# Mutations in a minibinder against a Mycolicibacterium MEDS domain-containing protein

Target, the MEDS domain-containing protein: MPEPARPHDHVVNFYDTDDDMVDDVSRFLGAGLSAGEAVVVIATAEHRESLSAKLTAHGIDLAAAGADGRYRCHDAAETLAAFTVDGALSQERFVEVIGGVIADASSGGRHVRAFGEMVALLWADGNVPGALGLEAMWNDLARTAKFSLYCAYPTGIVSRAGDLDGRQRICAEHSGVVAPRG

Starting binder, 65 residues: SIEEETKKELEKTKRIIREYIRQKPGQVDVVKFLIKLAIKDFKAAGLPVEELEKLKEEFLKEAEQ

Backbone model:
């Protein structure tokens, strides 16, 4: 039974394996598509392929959803670059780029579920302040746009010794935290 | 020394976890997660975890307040 999305939810998932992440995220996205909502995926090409395969295996007609504007995919690195100016994230450009994507997906008043990996790319690059800034930009956008957001970080890149403060701050930016059980 | 490093890391961990508790009262499950990550950090750094594990119940009690 798909879990209904809550407006302004911002959930972070710390995952051990790609399979765990794909399983969790596909349930989030699939619940939205099954409920008639739109889905925006901003992820690596590999993860977009894995997610589409999993959603299709669950019986979701992604071709129909795409034609209907309810299933939209964007490359994480390319999208991140679109609002990076001189090596720094531009909030104005973020609102233009991401706000536009969300607005297009919400056509007809439907709720939007977004999955994003741009923050994990920043963290993997050693740019922790950038990742936290982007999380804050997402939260600020949610004040005026209606969508649910699911972010994912590999535990391997956030498990560095002595970086508990960054992890605490990421958790503080989210309304919910999903962690590996084990 | 390992003892000096352990003491420094323990004090830093206390500050970080308590800051989260202050910001997000009642989020016991997230505090459990942060403590688990802190223990993982200590193990990866070769630091003994006994004192951190003793503090776990204290942190969880604080989170429930």
């Amino acid at each position: 039974m798909p879990e209904p999305a809550r407006p302004h939810d911002h959930v972070v998932n710390f995952y051990d394996t790609d399979d765990d992440m794909v399983d969790d995220v596909s349930r989030f996205l699939g619940a939205g598509l099954s409920a008639g909502e739109a889905v925006v995926v901003i992820a690596t090409a590999e993860h977009r392929e894995s997610l589409s395969a999993k959603l299709t295996a669950h019986g979701i007609d992604l071709a129909a959803a795409g034609a209907d504007g309810r299933y939209r995919c964007h490359d994480a690195a390319e999208t991140l670059a679109a609002f990076t100016v001189d090596g720094a994230l531009s909030q104005e450009r973020f609102v233009e780029v991401i706000g536009g994507v969300i607005a297009d997906a919400s056509s007809g008043g439907r709720h939007v579920r977004a999955f994003g990996e741009m923050v994990a790319l920043l963290w993997a690059d050693g740019n922790v302040p950038g990742a936290l800034g982007l999380e804050a930009m997402w939260n600020d956008l949610a004040r005026t746009a209606k969508f649910s957001l699911y972010c994912a970080y590999p535990t391997g890149i956030v498990s560095r010794a002595g970086d508990l403060d960054g992890r605490q701050r990421i958790c503080a930016e989210h309304s919910g935290v999903v962690a590996p059980r084990g | 020394s390992i003892e000096e490093e352990t003491k420094k890391e323990l004090e830093k961990t206390k500050r970080i976890i308590r800051e989260y508790i202050r910001q997000k009262p009642g989020q016991v499950d997230v505090v459990k997660f942060l403590i688990k990550l802190a223990i993982k950090d200590f193990k990866a750094a070769g630091l003994p975890v006994e004192e951190l594990e003793k503090l776990k119940e204290e942190f969880l009690k604080e989170a429930e307040q």

The target site comprised a helical surface from Thr155 to Ala172, a strand and loops running from His174 to Arg181, and a patch around Phe14. The binder's first helix lay against target Leu164, Gln168 and Ala172, while its second reached target Phe14, Arg167 and Pro180.

All structures and binding changes described here were computed, not measured. Each mutant was built on, and compared with, the best binder so far, called the template.

## p.Glu19Asp/p.Asp29Glu

Binder Glu19, in helix 1, grazed target Gln168, and Asp29, in helix 2, had no consistent partner. The predicted verdict was destabilizing for binding. No reliable complex emerged, and these sparse contacts did not explain why charge-preserving mutations mattered.

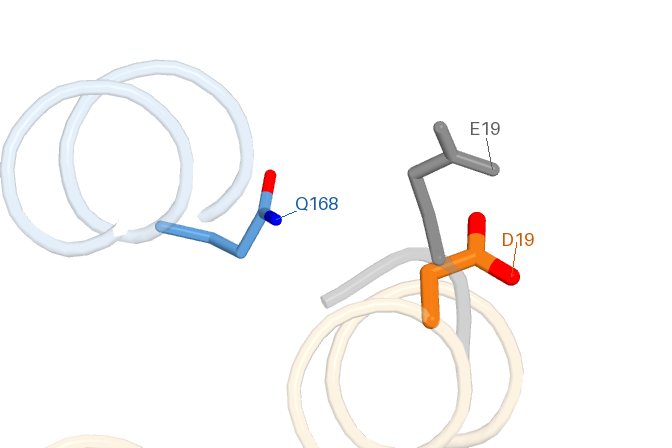
p.Glu19Asp beside target Gln168, with the old side chain gray, the new one orange and target residues blue. Only one of the repeated predictions is pictured each time, with dashes for its possible hydrogen bonds; some don't hold up in repeat predictions, and the text doesn't count them.

## p.Ile17Ser/p.Phe33Leu

Ile17, in helix 1, brushed target Leu164, while Phe33, in helix 2, rested against target Phe14, Ala179 and Pro180. Placed in the template, the mutations shifted predicted binding unfavorably. The binder's position became uncertain. Both replacements were smaller and may have left nonpolar surface uncovered.

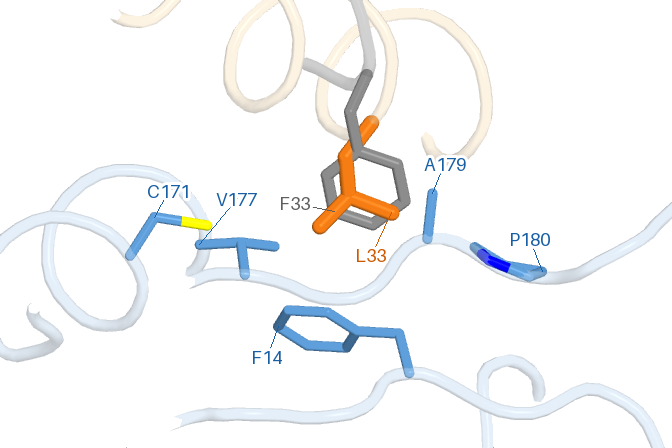
p.Phe33Leu with target Phe14, Ala179 and Pro180.

## p.Gln23Ser/p.Phe33Ile

Gln23, late in helix 1, lay at the edge of target Gln168 and Ala172, and Phe33 covered the target's Phe14 patch. The pair reduced predicted binding, and no dependable arrangement was found. Isoleucine, branched like leucine, may have fitted that patch poorly, although the serine could also have contributed.

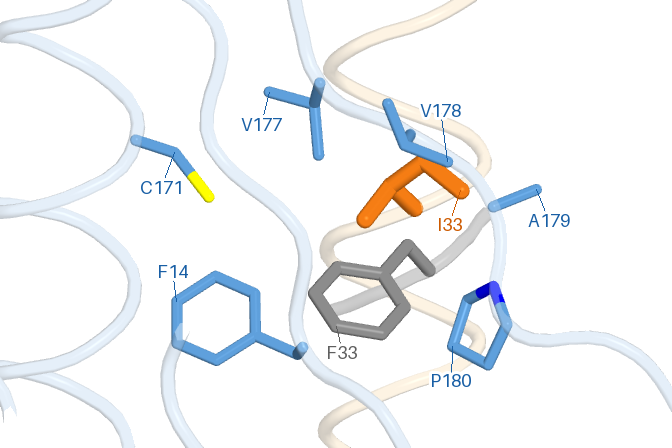
p.Phe33Ile with target Phe14, Val177 and Pro180.

## p.Glu19Leu/p.Leu34Asn

Glu19 was peripheral to target Gln168, whereas Leu34, in helix 2, leaned on target Arg167 and Gln168. This mutant was expected to bind less tightly than the template. Its placement was unresolved. A short, polar asparagine probably covered the hydrocarbon stems of those target side chains less well.

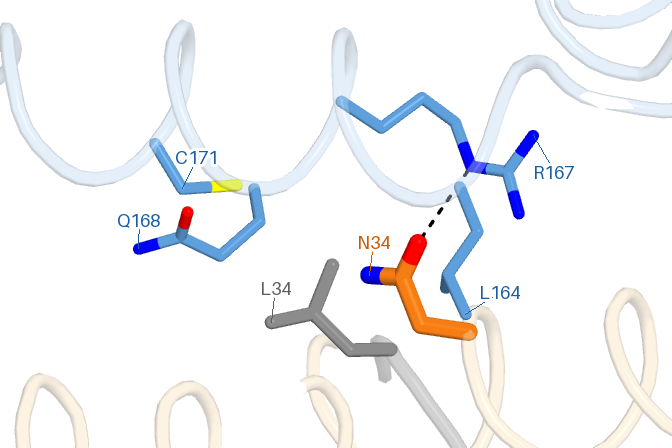
p.Leu34Asn with target Arg167 and Gln168.

## p.Thr13Leu/p.Ile16Leu

In helix 1, Thr13 contacted target Leu164, and Ile16 lay across target Leu164, Asp165 and Gln168. Following these mutations, modelled binding was worse than the template's, with no trustworthy docking geometry. Both old residues branch next to the backbone, so shape may have mattered beyond hydrophobicity.

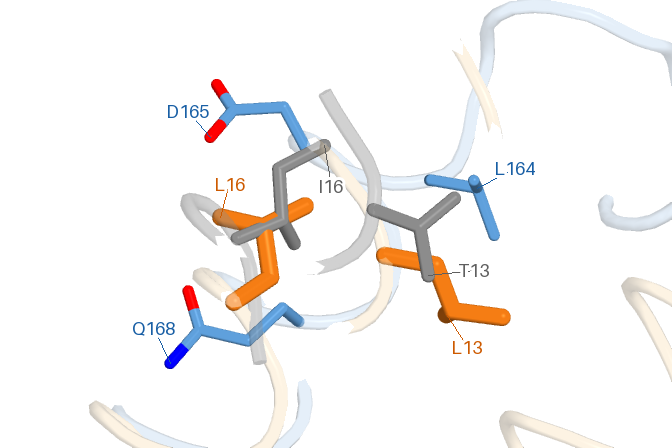
p.Thr13Leu/p.Ile16Leu with target Leu164, Asp165 and Gln168.

## p.Leu37Tyr/p.Asp41Thr

Both positions, in helix 2, engaged target Arg167, Leu37 by packing and Asp41 through a salt bridge. Weaker binding than the template's was predicted, and the complex was poorly defined. Threonine removed the arginine's countercharge, and tyrosine may have crowded it.

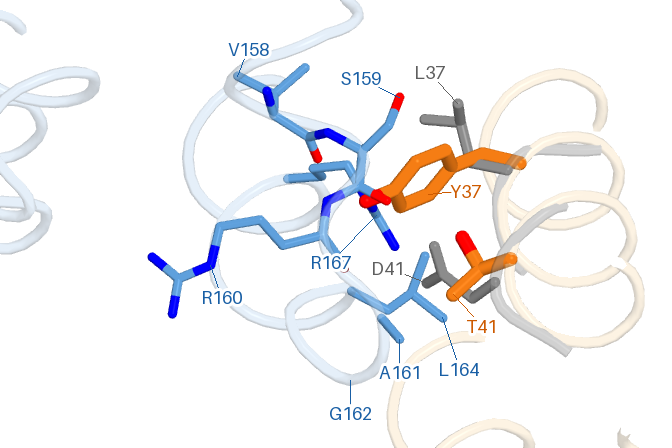
p.Leu37Tyr/p.Asp41Thr, overlaid on the template's pose, with target Leu164 and Arg167.

## p.Leu34Lys/p.Ala38Asp

Leu34 met target Arg167 and Gln168, and Ala38, a turn further along, touched target Leu164. The mutations were computed to destabilize binding, and no convincing complex formed. Lysine near an arginine and aspartate against a leucine were both plausible chemical mismatches.

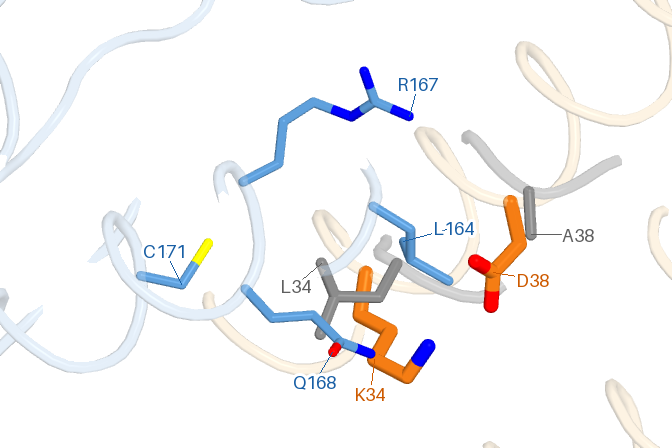
p.Leu34Lys/p.Ala38Asp with target Leu164, Arg167 and Gln168.

## p.Glu19Asp/p.Val30Gly

Glu19 skimmed target Gln168, and Val30, early in helix 2, sat against target Cys171 and Val177. Together the mutations shifted predicted binding strongly in the favorable direction, and this mutant became the template.

Asp19 remained marginal, and Gly30 only grazed target Val177. New hydrogen bonds ran from the binder's Ile16 backbone to target Gln168, and from binder Gln27 to the backbone of target His174 and Ser175. Removing the valine side chain may have let the binder settle closer. The aspartate had also appeared in a weaker mutant, which pointed toward the glycine, but neither was tested alone.

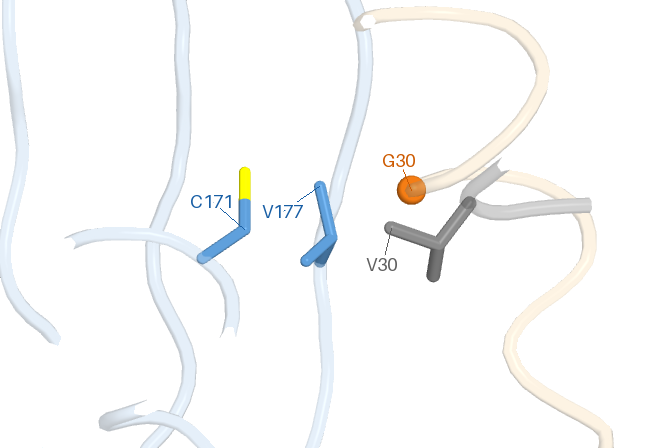
p.Val30Gly with target Cys171 and Val177.

## p.Leu34Ile/p.Lys40Arg

Leu34 now contacted target Leu164, Arg167, Gln168 and Cys171, and Lys40, further along helix 2, touched target Ser159. The mutations sharply reduced predicted binding.

Arg40 hydrogen-bonded to target Ser159, but Ile34 lost target Arg167. The binder's Ile16 backbone bond and Phe33's contact with target Thr155 also disappeared. Moving the branch point at position 34 may have disturbed a close fit.

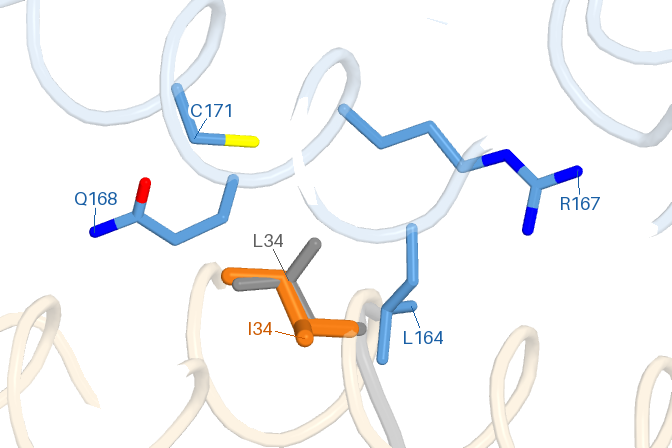
p.Leu34Ile with target Leu164, Arg167, Gln168 and Cys171.

## p.Ile16Ala/p.Gln23Glu

Ile16 spanned target Leu164, Asp165 and Gln168, bonding to the last through its backbone, while Gln23 lightly touched target Gln168 and Ala172. The mutant was expected to bind far less tightly than the template.

Glu23 formed a salt bridge with target Arg169, but Ala16 lost the backbone bond and target Asp165. Binder Thr13 and Leu34 both left target Leu164. The added charge pair apparently could not offset looser packing.

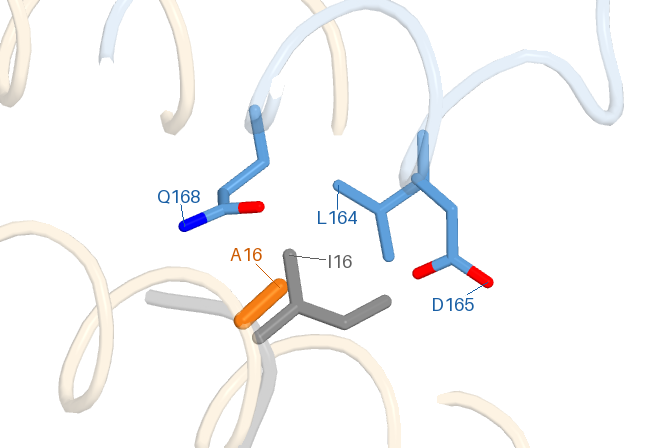
p.Ile16Ala with target Leu164, Asp165 and Gln168.

## p.Phe33Met/p.Lys40Asn

Phe33 lay against target Phe14, Thr155, Ala179 and Pro180, and Lys40 against target Ser159. After these mutations, modelled binding was better, and the mutant became the template.

Met33 contacted target Phe14, Val177 and Pro180, while Asn40 had no steady partner. Binder Asp29 reached target Ala179, Lys32 reached target Pro180, and Lys36 formed a salt bridge with target Asp16. In exchange, Gln27 lost its bond to target His174, and Leu34 lost target Leu164 and Arg167. Flexible, unbranched methionine may have helped helix 2 settle against the target loop, although its effect was not separated from the asparagine's.

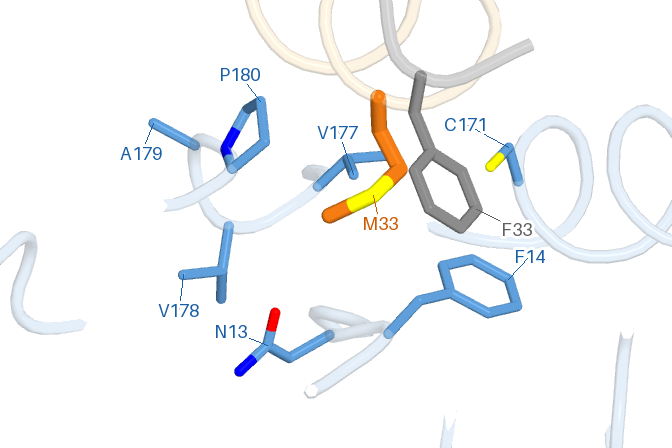
p.Phe33Met with target Phe14, Val177 and Pro180.

## p.Lys32Pro/p.Leu37Ser

Lys32 touched target Pro180, and Leu37 lay among target Phe14, Thr155 and Arg167. Much weaker binding than the template's was predicted.

Pro32 kept its contact, and Ser37 hydrogen-bonded to target Arg167 but no longer reached target Phe14 or Thr155. Binder Met33 lost target Pro180, and the Ile16 backbone bond broke. Serine probably left a gap, and proline may have strained helix 2.

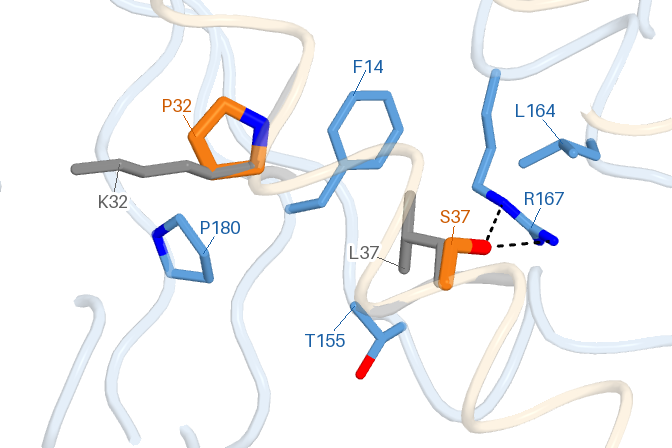
p.Lys32Pro/p.Leu37Ser with target Phe14, Thr155, Arg167 and Pro180.

## p.Ile16Leu/p.Met33Phe

Ile16 held target Leu164, Asp165 and Gln168, while Met33 met target Phe14, Val177 and Pro180. The predicted verdict was strongly destabilizing for binding.

Leu16 lost target Gln168, including the backbone bond. Phe33 traded target Val177 for Ala179, and the contacts gained earlier by binder Asp29, Lys32 and Lys36 vanished. Each helix therefore seemed to fit less well.

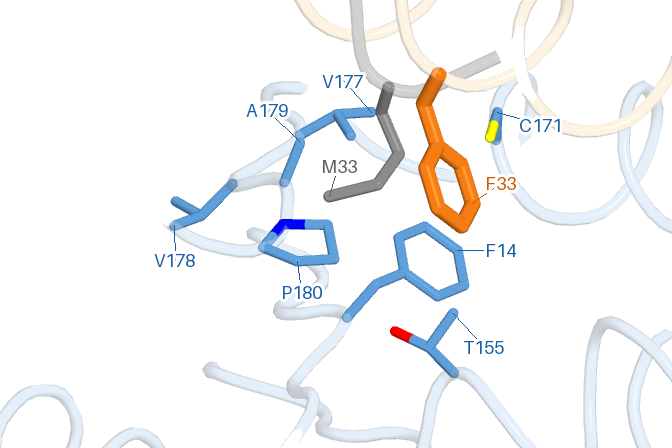
p.Met33Phe with target Phe14, Val177, Ala179 and Pro180.

## p.Tyr20Leu/p.Leu34Gln

Tyr20, in helix 1, covered target Gln168, Cys171 and Ala172, and Leu34 adjoined target Gln168 and Cys171. In the template, the pair shifted computed binding very unfavorably.

Both replacements lost target Gln168, and the binder's Ile16 backbone bond went too. Gln34 bonded to the backbone of target Arg167, and binder Arg15 paired with target Asp165. These and other new polar contacts apparently substituted poorly for the original packing.

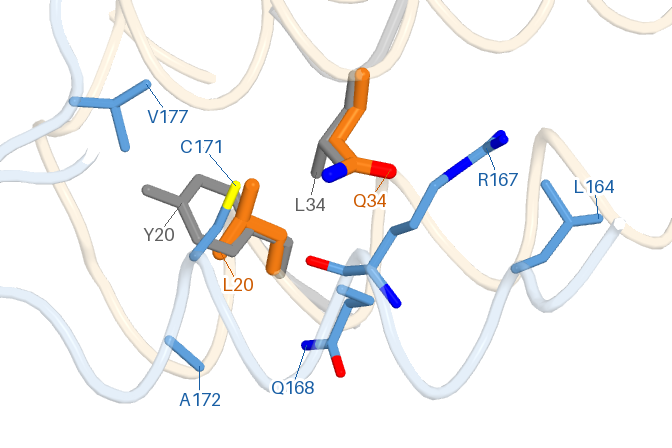
p.Tyr20Leu/p.Leu34Gln with target Arg167, Gln168, Cys171 and Ala172.

## p.Leu34Met/p.Leu37Lys

Leu34 bordered target Gln168 and Cys171, and Leu37 contacted target Phe14, Thr155 and Arg167. The mutations greatly reduced predicted binding, and the binder could not be placed reliably. Lysine beside target Arg167 suggested charge repulsion, although methionine may also have fitted poorly.

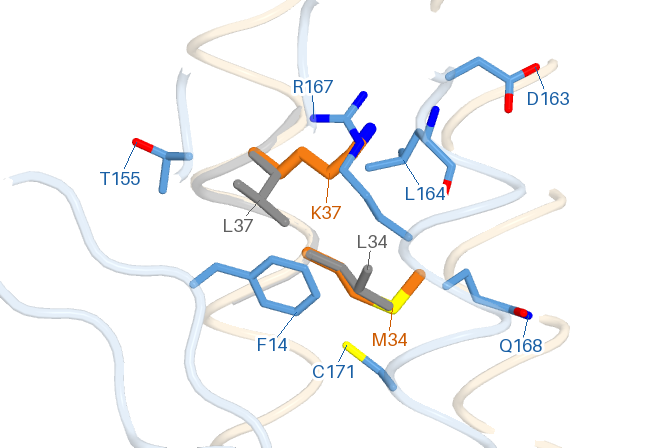
p.Leu34Met/p.Leu37Lys, overlaid on the template's pose, with target Phe14, Arg167 and Cys171.

## p.Lys32Leu/p.Met33Phe

Lys32 and Met33 both rested on target Pro180, with Met33 also reaching target Phe14 and Val177. This mutant was expected to bind less tightly than the template.

Leu32 only brushed target Arg181, and Phe33 contacted target Phe14, Thr155, Val158 and Ala179. Binder Asp29 paired with target Arg181, but Lys36 lost target Asp16 and Pro180. The Lys36 salt bridge vanished in both mutants that restored phenylalanine, suggesting that the ring altered how helix 2 sat.

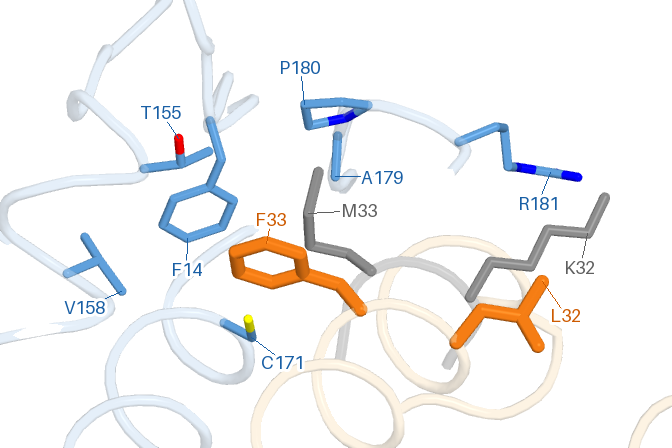
p.Lys32Leu/p.Met33Phe with target Phe14, Thr155, Ala179 and Arg181.

## Final design and the target's preferences

The best design carried p.Glu19Asp/p.Val30Gly/p.Phe33Met/p.Lys40Asn. It had a confidently modelled interface and was predicted to bind far better than the starting binder.

Final binder: SIEEETKKELEKTKRIIRDYIRQKPGQVDGVKMLIKLAINDFKAAGLPVEELEKLKEEFLKEAEQ

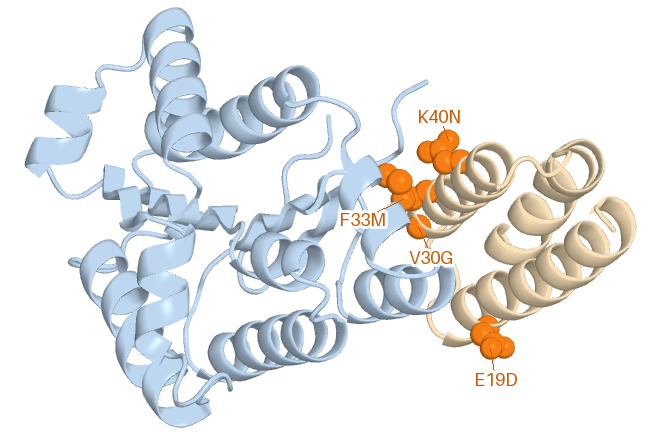
The final complex, with the target pale blue, the binder pale orange and side chains differing from the start as orange spheres.

The predictions favored close, largely nonpolar packing along the target helix. Binder Thr13 and a small Ala38 met target Leu164, while branched Ile16, aromatic Tyr20 and Leu34 surrounded target Gln168. Toward target Phe14 and the Val177 to Pro180 stretch, they favored glycine at binder position 30, flexible methionine at 33 and leucine at 37.

Polar contacts framed this core. Binder Lys24 and Gln27 bonded to the backbone of target His174 and Ser175, and binder Lys36 and Asp41 paired with target Asp16 and Arg167, respectively. Binder positions 19 and 40 contributed little direct contact.

The predictions argued against replacing binder Ile16, Leu34 or Leu37, even with similar side chains at 16 and 34, and against trading packing for extra hydrogen bonds or salt bridges. Because mutations were always paired, each single-position preference remained an inference.